The target is an N-acetyltransferase domain-containing protein.

Target sequence: MNQDEHRDFIVRTMSADDVALSVEWAAAEGWNPGLHDAECFRAGDPNGFFIGEWRGEPIACISAIAYGEHFGFIGLYIVKPAFRGRGFGIRVWQHGMDYLGKRNIGLDGVVAQQANYRKSGFQLAYRNIRYQGVVQASVQNTMSSNIRSNILNASALPFVRLLDYDRKCFPAARERFLATWLGQRDATALAVVRDGELAGYGVVRRCRTGCKIGPLFADSDEIASELFEALVARMPGEVIVLDVPETNPAAVALAERHGMTSVFETARMYTQELPDLQIERVFGVTSFELG

Starting binder sequence: MYFDFDNPDSEESQELLREFQRAFQRQYGGFDLTLEQILSFHRYYFLDEEKPVDLSDFSDEQLEILKDFMMSYLFDYMP

Backbone model:
Amino acid sequence: MNQDEHRDFIVRTMSADDVALSVEWAAAEGWNPGLHDAECFRAGDPNGFFIGEWRGEPIACISAIAYGEHFGFIGLYIVKPAFRGRGFGIRVWQHGMDYLGKRNIGLDGVVAQQANYRKSGFQLAYRNIRYQGVVQASVQNTMSSNIRSNILNASALPFVRLLDYDRKCFPAARERFLATWLGQRDATALAVVRDGELAGYGVVRRCRTGCKIGPLFADSDEIASELFEALVARMPGEVIVLDVPETNPAAVALAERHGMTSVFETARMYTQELPDLQIERVFGVTSFELG
Amino acid sequence: MYFDFDNPDSEESQELLREFQRAFQRQYGGFDLTLEQILSFHRYYFLDEEKPVDLSDFSDEQLEILKDFMMSYLFDYMP
């Protein structure tokens, strides 16, 4: 590409305002971000957001979240349409990859991009399926009512218990992210306790349109179903989005029996081995941007 | 508009490859490529197909230039 044009291009760490700008770019691409995603995402790793400027104008971005020393996650990669075809995007991408260094790096990429991700060192682990629909509450099953008597606001539990549970379902500690995520406005975080033990938790949040459930983590299909219905009930009449790993058939069945339709898929890919997490507990992925 | 690295034959991807062809020719005017040669290279490099005969006249240096330009150009069209 043109060397003189590229001399005017720099990559720098985002400010909070830059993260908000990049989420606006995601909205312009049709990604339908949550209302408070900029603040919550930045909290995960304030140093892991990069913006590319050409002649002082922001034109490209990436998130490259360091979850400790061994795991990282790539998302929010956007080159503004007017600046495509000039070779600026790979500069931002490489900056994010260099920041994550020797970590095992994950992403949720568009399936059509796998050939390119493989050239960047990523290999397919599994697909995540985006399900979407308006969900009607179930009005039957007395066994379900007994289970629902143990559903709490997540804020009623010591935070360390949520962190310990999350670690079963996510391959690294993410304390800063979860502290912000679980307490965000225009959202509800619920947990299930059974026999004194945390048995699942989930979050529903308002987006630019409708709502997304992410995460939905549970010990079993029964608990996931009860959490799902409780979360949906907090957003009556809204379109609900749930992103499910294909490798959890109970999660797929949960979405389908609630009348949801598959509208999109991603490729979950990693640069190293498949992380050690209990995928059978994952009924809904937290976000495609941060994992 | 995004480029489909797995299915470069789609109509949207073909449009981007024509734009790529024009941009490449502006940068490397002595290095002319047909759309068919660009597509053959993409299949070879990204889809792990065998090196096609229609690229046999190009040096390894020329193919490296094509690879680098294609990566830089099309990477901007990746979601």

All structures and binding outcomes here are computed predictions, not laboratory measurements.

What happens when the binder has tyrosine in place of Phe46 and phenylalanine in place of Met71?

It is predicted to bind more tightly and becomes the current lead. In the binder's second helix, Tyr46 rests against target Ala115, Asn116 and Lys119, as phenylalanine did. In the third helix, Met71 only grazed target Ile90 and Asn116, whereas Phe71 packs against Ile90 and Lys119. A broad ring may cover their hydrocarbon portions better, though neither swap is tested alone.

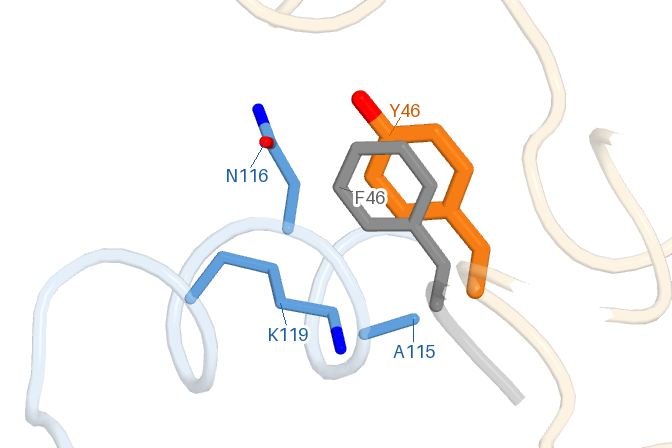
Tyrosine (orange) in place of binder Phe46 (gray), with target Ala115, Asn116 and Lys119 in blue. In every panel, a dashed line is a polar contact in that particular model; the discussion ignores those that don't recur across predictions.

How does the current lead respond to tyrosine in place of Phe5, histidine in place of Tyr73 and glutamine in place of Met78?

These swaps are expected to reduce affinity sharply and are dropped. Binder Phe5 lay against target Gln113 and Asn116, Tyr73 against target Met1 and Gly85, and Met78 among target Tyr77, Trp93, Gln113, Asn116 and Tyr117. Polar glutamine may suit that largely aromatic pocket poorly, but the variant cannot be placed reliably, so its contacts are unknown.

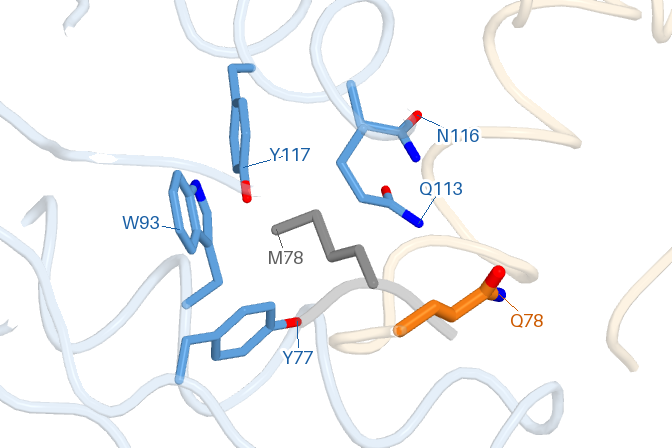
Glutamine in place of binder Met78, with target Tyr77, Trp93, Gln113, Asn116 and Tyr117.

What about asparagine in place of Asp76, glutamate in place of Tyr77 and phenylalanine in place of Pro79, at the binder's C-terminal end?

The set is predicted to destabilize the complex severely and is not kept. Binder Asp76 hydrogen-bonded to the target backbone from Gly85 through Gly89, where a carboxylate probably suits the run of NH groups better than a neutral amide. Binder Tyr77 leaned on target Arg84 and Gly85, and Pro79 on target Val110 and Gln113. No dependable arrangement emerges to show what replaces these contacts.

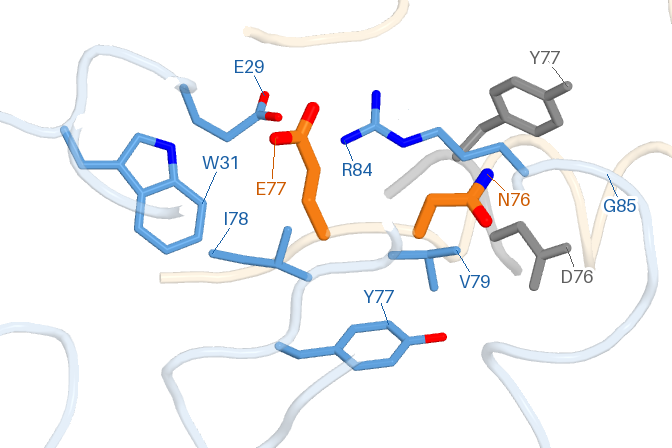
Asparagine in place of binder Asp76 and glutamate in place of binder Tyr77, with target residues including Val79, Arg84 and Gly85.

What follows from valine in place of Tyr45 and leucine in place of Phe69?

This binder is predicted to bind far more weakly, so the current lead stands. Its Tyr45 held target Lys119 through packing and a backbone hydrogen bond, while Val45 makes no lasting contact. Leu69 only brushes target Met1, against which Phe69 packed. The smaller side chains may lack the necessary reach.

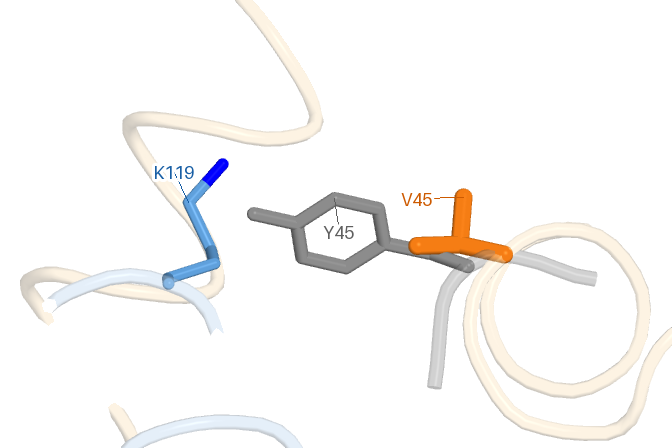
Valine in place of binder Tyr45, with target Lys119.

How does the binder fare with glutamate in place of Gln27, isoleucine in place of Leu39 and phenylalanine in place of Tyr45?

The combination is predicted to boost binding, and all three swaps carry forward. Glu27, in the first helix, still packs against target Met1 but loses glutamine's hydrogen bond to that residue's backbone. Phe45 keeps both interactions with target Lys119, position 39 has no stable target contact either way, and binder Asp6 loosens from target Ala112. These contacts do not explain the gain.

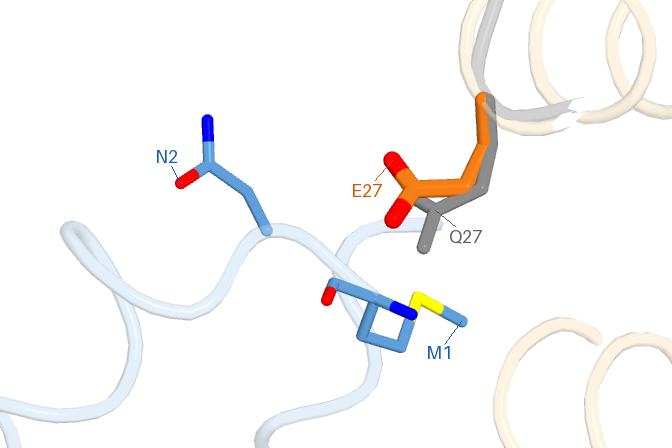
Glutamate in place of binder Gln27, with target Met1 and Asn2.

What is the effect of leucine in place of Asp6 and tyrosine in place of Glu27?

The pair is predicted to diminish binding greatly and is set aside. Binder Asp6 skimmed target Val111, Ala112 and Ala115, while Leu6 finds no steady partner. Tyr27 meets target Met1 as glutamate did. Leucine may be ill suited to this loop, but such small contact changes leave the size of the loss unexplained.

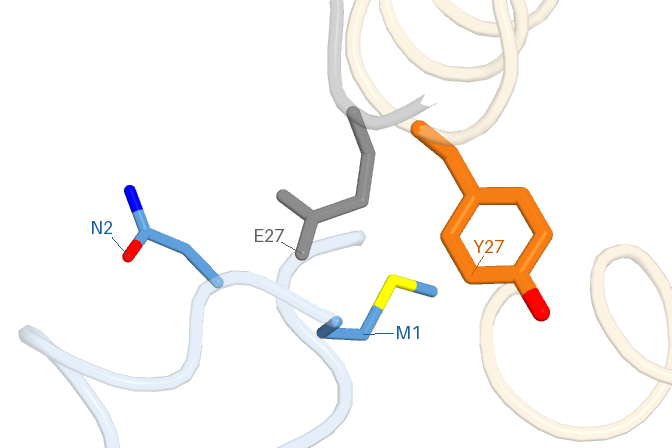
Tyrosine in place of binder Glu27, with target Met1 and Asn2.

What if a trial puts glutamine in place of Glu27, tyrosine in place of Phe45 and glycine in place of Asp48?

Predicted affinity is essentially unchanged, and the current lead stays. Binder positions 27 and 45 keep their contacts with target Met1 and Lys119, respectively. Gly48 gives up a marginal touch on Lys119, while binder Asp6 regains packing against target Ala112. Either ring seems acceptable at position 45, although opposing effects could be cancelling.

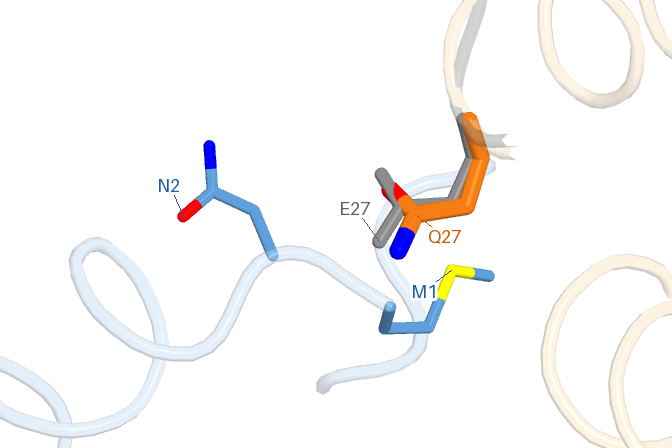
Glutamine in place of binder Glu27, with target Met1 and Asn2.

What comes of glutamine in place of Phe5 and leucine in place of Tyr73?

The variant is predicted to bind much more weakly and is discarded. Binder Phe5 joined target Ala112 by a backbone-to-backbone hydrogen bond while packing against Gln113 and Asn116, and Tyr73 covered target Met1 and Gly85. Losing both rings may loosen two separate patches, but the new complex is too uncertain to inspect.

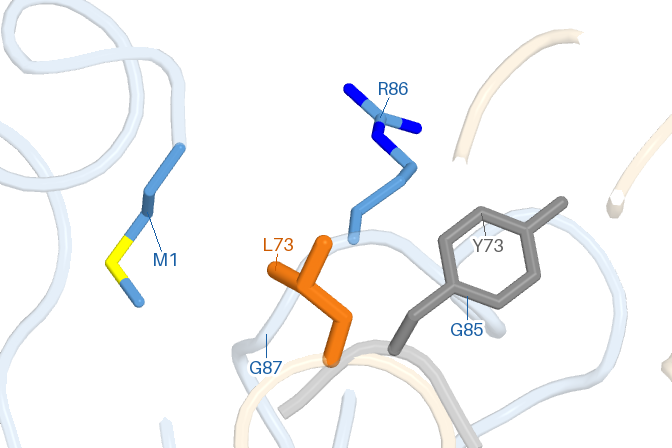
Leucine in place of binder Tyr73, with target Met1, Gly85, Arg86 and Gly87.

How does leucine in place of Tyr73 do alongside threonine in place of Asp4 and tyrosine in place of Phe45?

This set is also expected to reduce affinity steeply and is dropped. Binder Leu73 keeps target Gly85 but trades Met1 for Arg86. Thr4 stays at the fringe near target Ala112, Tyr45 retains target Lys119, and binder Asp76 gains a hydrogen bond to the backbone of target Phe88. Since Tyr45 is tolerated in earlier designs, suspicion falls on the lost ring at 73 or the lost aspartate at 4.

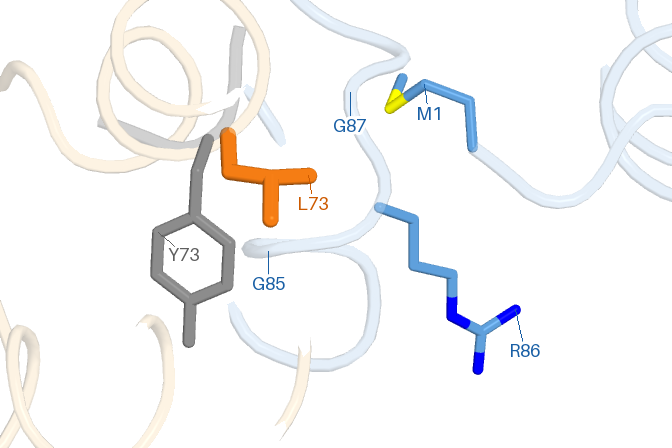
Leucine in place of binder Tyr73, shown with target Met1 and Gly85 through Gly87.

What results from asparagine in place of the binder's Met1, asparagine in place of Asp4 and alanine in place of Phe45?

Together they are predicted to destabilize the complex greatly, and none is kept. Binder residue 1 loses a backbone hydrogen bond to target Arg84, and residue 4 its faint contact with target Ala112. Ala45 scarcely reaches target Lys119, suggesting that a ring helps hold the backbone hydrogen bond there. Binder Pro79 also loses its bond to target Tyr117.

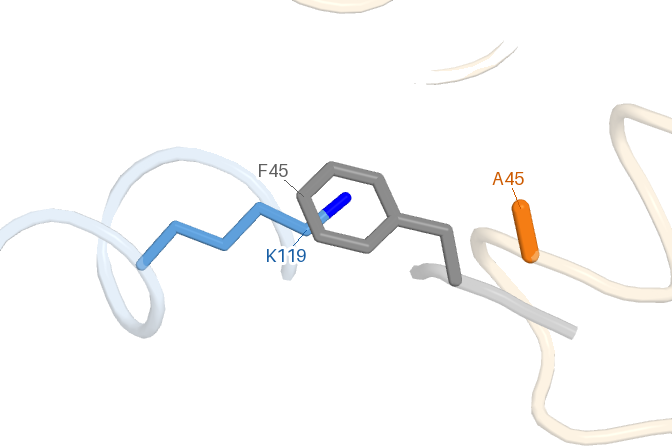
Alanine in place of binder Phe45, with target Lys119.

What do methionine in place of Phe3, leucine in place of Asp4 and phenylalanine in place of Tyr46 do?

They are predicted to diminish binding heavily, leaving the current lead intact. The binder's N-terminal loop largely lets go: Met3 lacks Phe3's backbone hydrogen bond to target Gln113, and Leu4 has no stable contact. Binder Met1, Tyr2 and Phe5 lose interactions with target Arg84, Glu29 and Gln113, respectively. Phe46 loses target Lys119 but reached it in the starting design, so the loop swaps seem the likelier cause.

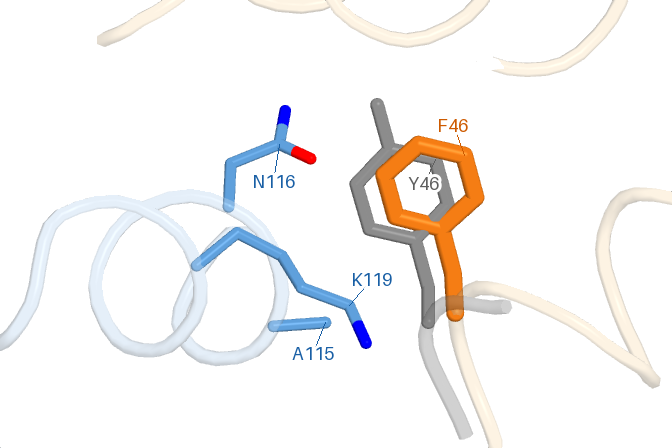
Phenylalanine in place of binder Tyr46, with target Ala115, Asn116 and Lys119.

What happens with leucine in place of Glu27, threonine in place of Phe75 and alanine in place of Asp76?

Far weaker binding is predicted, and the swaps are abandoned. Binder Glu27 lay against target Met1, and Phe75 nestled among target Tyr77, Ile90, Trp93 and Asn116. Threonine probably underfills that hydrophobic site, and alanine cannot supply Asp76's side-chain hydrogen bonds. With no trustworthy placement of the variant, both explanations remain inferences.

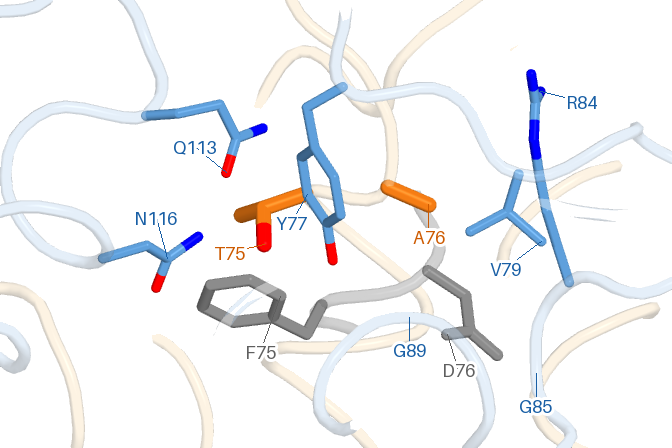
Alanine in place of binder Asp76 and threonine in place of binder Phe75, with target residues including Tyr77, Val79, Gly85 and Asn116.

How do serine in place of Asp6, proline in place of Gly29 and glutamate in place of Asp57 affect the design?

These loop swaps are expected to enhance affinity, and they join the current lead. Binder Ser6 only grazes target Ala112, where aspartate also brushed Val111 and Ala115. Positions 29 and 57 have no persistent target contact before or after. Proline might stiffen its loop, but the contacts offer no explanation.

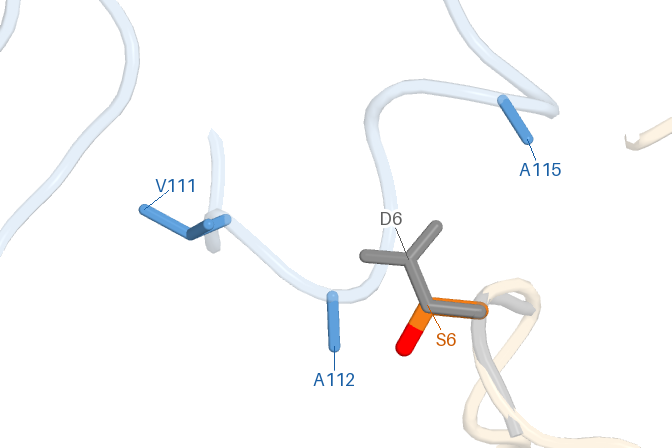
Serine in place of binder Asp6, with target Val111, Ala112 and Ala115.

What about arginine in place of Tyr46, tryptophan in place of Phe69 and leucine in place of Tyr73?

This trial is predicted to destabilize the complex strongly and is not carried forward. Binder Tyr46 sat against target Ala115, Asn116 and Lys119, while Phe69 and Tyr73 shared target Met1. Arginine could repel the lysine, and the other swaps could spoil the fit around Met1, but the variant's position is too doubtful to tell.

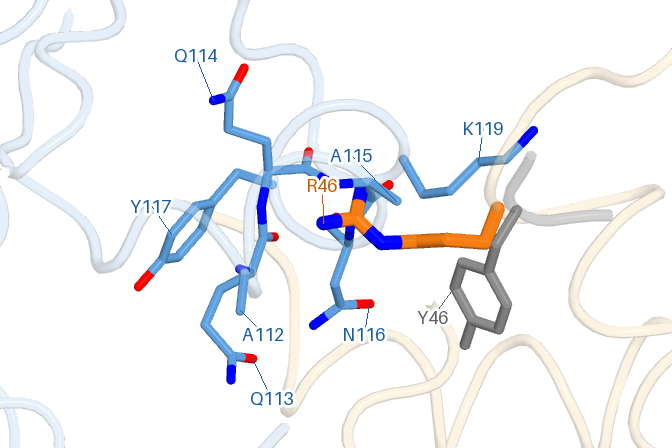
Arginine in place of binder Tyr46, overlaid on the earlier design's pose, with target residues including Ala115, Asn116 and Lys119.

What follows from phenylalanine in place of Tyr2, aspartate in place of Ser6 and aspartate in place of Ser72?

The binder is predicted to bind more weakly, so the current lead holds. Lacking a hydroxyl, Phe2 loses the hydrogen bond to target Glu29 and merely skims Gln113. Asp6 remains peripheral, and Asp72 adds target Ile90 to serine's contact with target Met1. The missing bond or a charge beside nonpolar groups could be responsible.

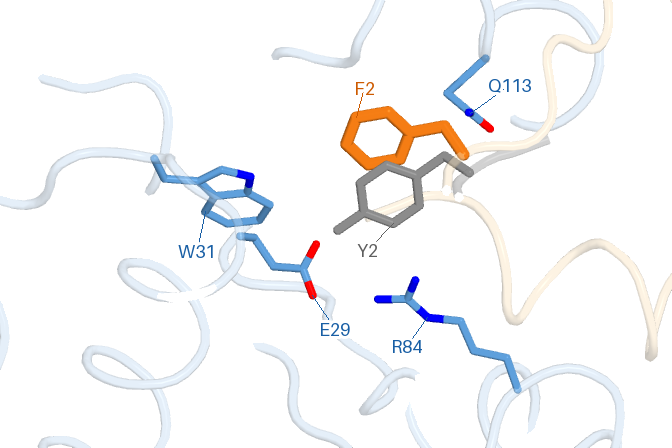
Phenylalanine in place of binder Tyr2, with target Glu29, Trp31, Arg84 and Gln113.

The best design overall carries Ser6, Glu27, Pro29, Ile39, Phe45, Tyr46, Glu57 and Phe71, and is predicted to bind far more tightly than the starting binder, with a confidently modelled interface.

Final binder sequence: MYFDFSNPDSEESQELLREFQRAFQREYPGFDLTLEQIISFHRYFYLDEEKPVDLSEFSDEQLEILKDFMFSYLFDYMP

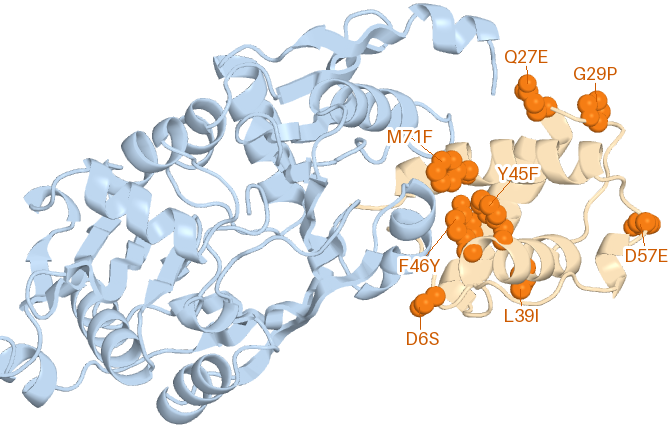
The final complex, with the target pale blue, the binder pale orange and side chains that differ from the start as orange spheres.

For this target, the predictions favor hydrophobic binder residues at 71, 75 and 78 over the patch around target Tyr77, Ile90, Trp93 and Tyr117, with binder Asp76 facing the backbone of target Gly85 through Gly89. They also favor phenylalanine or tyrosine at binder positions 45 and 46 beside target Lys119, and Phe69 and Tyr73 against target Met1. In the binder's N-terminal loop, they favor Tyr2's hydroxyl for target Glu29, with Phe3 and Phe5 along target Ala112 and Gln113.

Because the swaps come in groups, each preference is an inference. The designs predicted to bind best avoid shrinking the interface rings, putting polar side chains at 75 or 78, removing the carboxylate at 76 and detaching the N-terminal loop.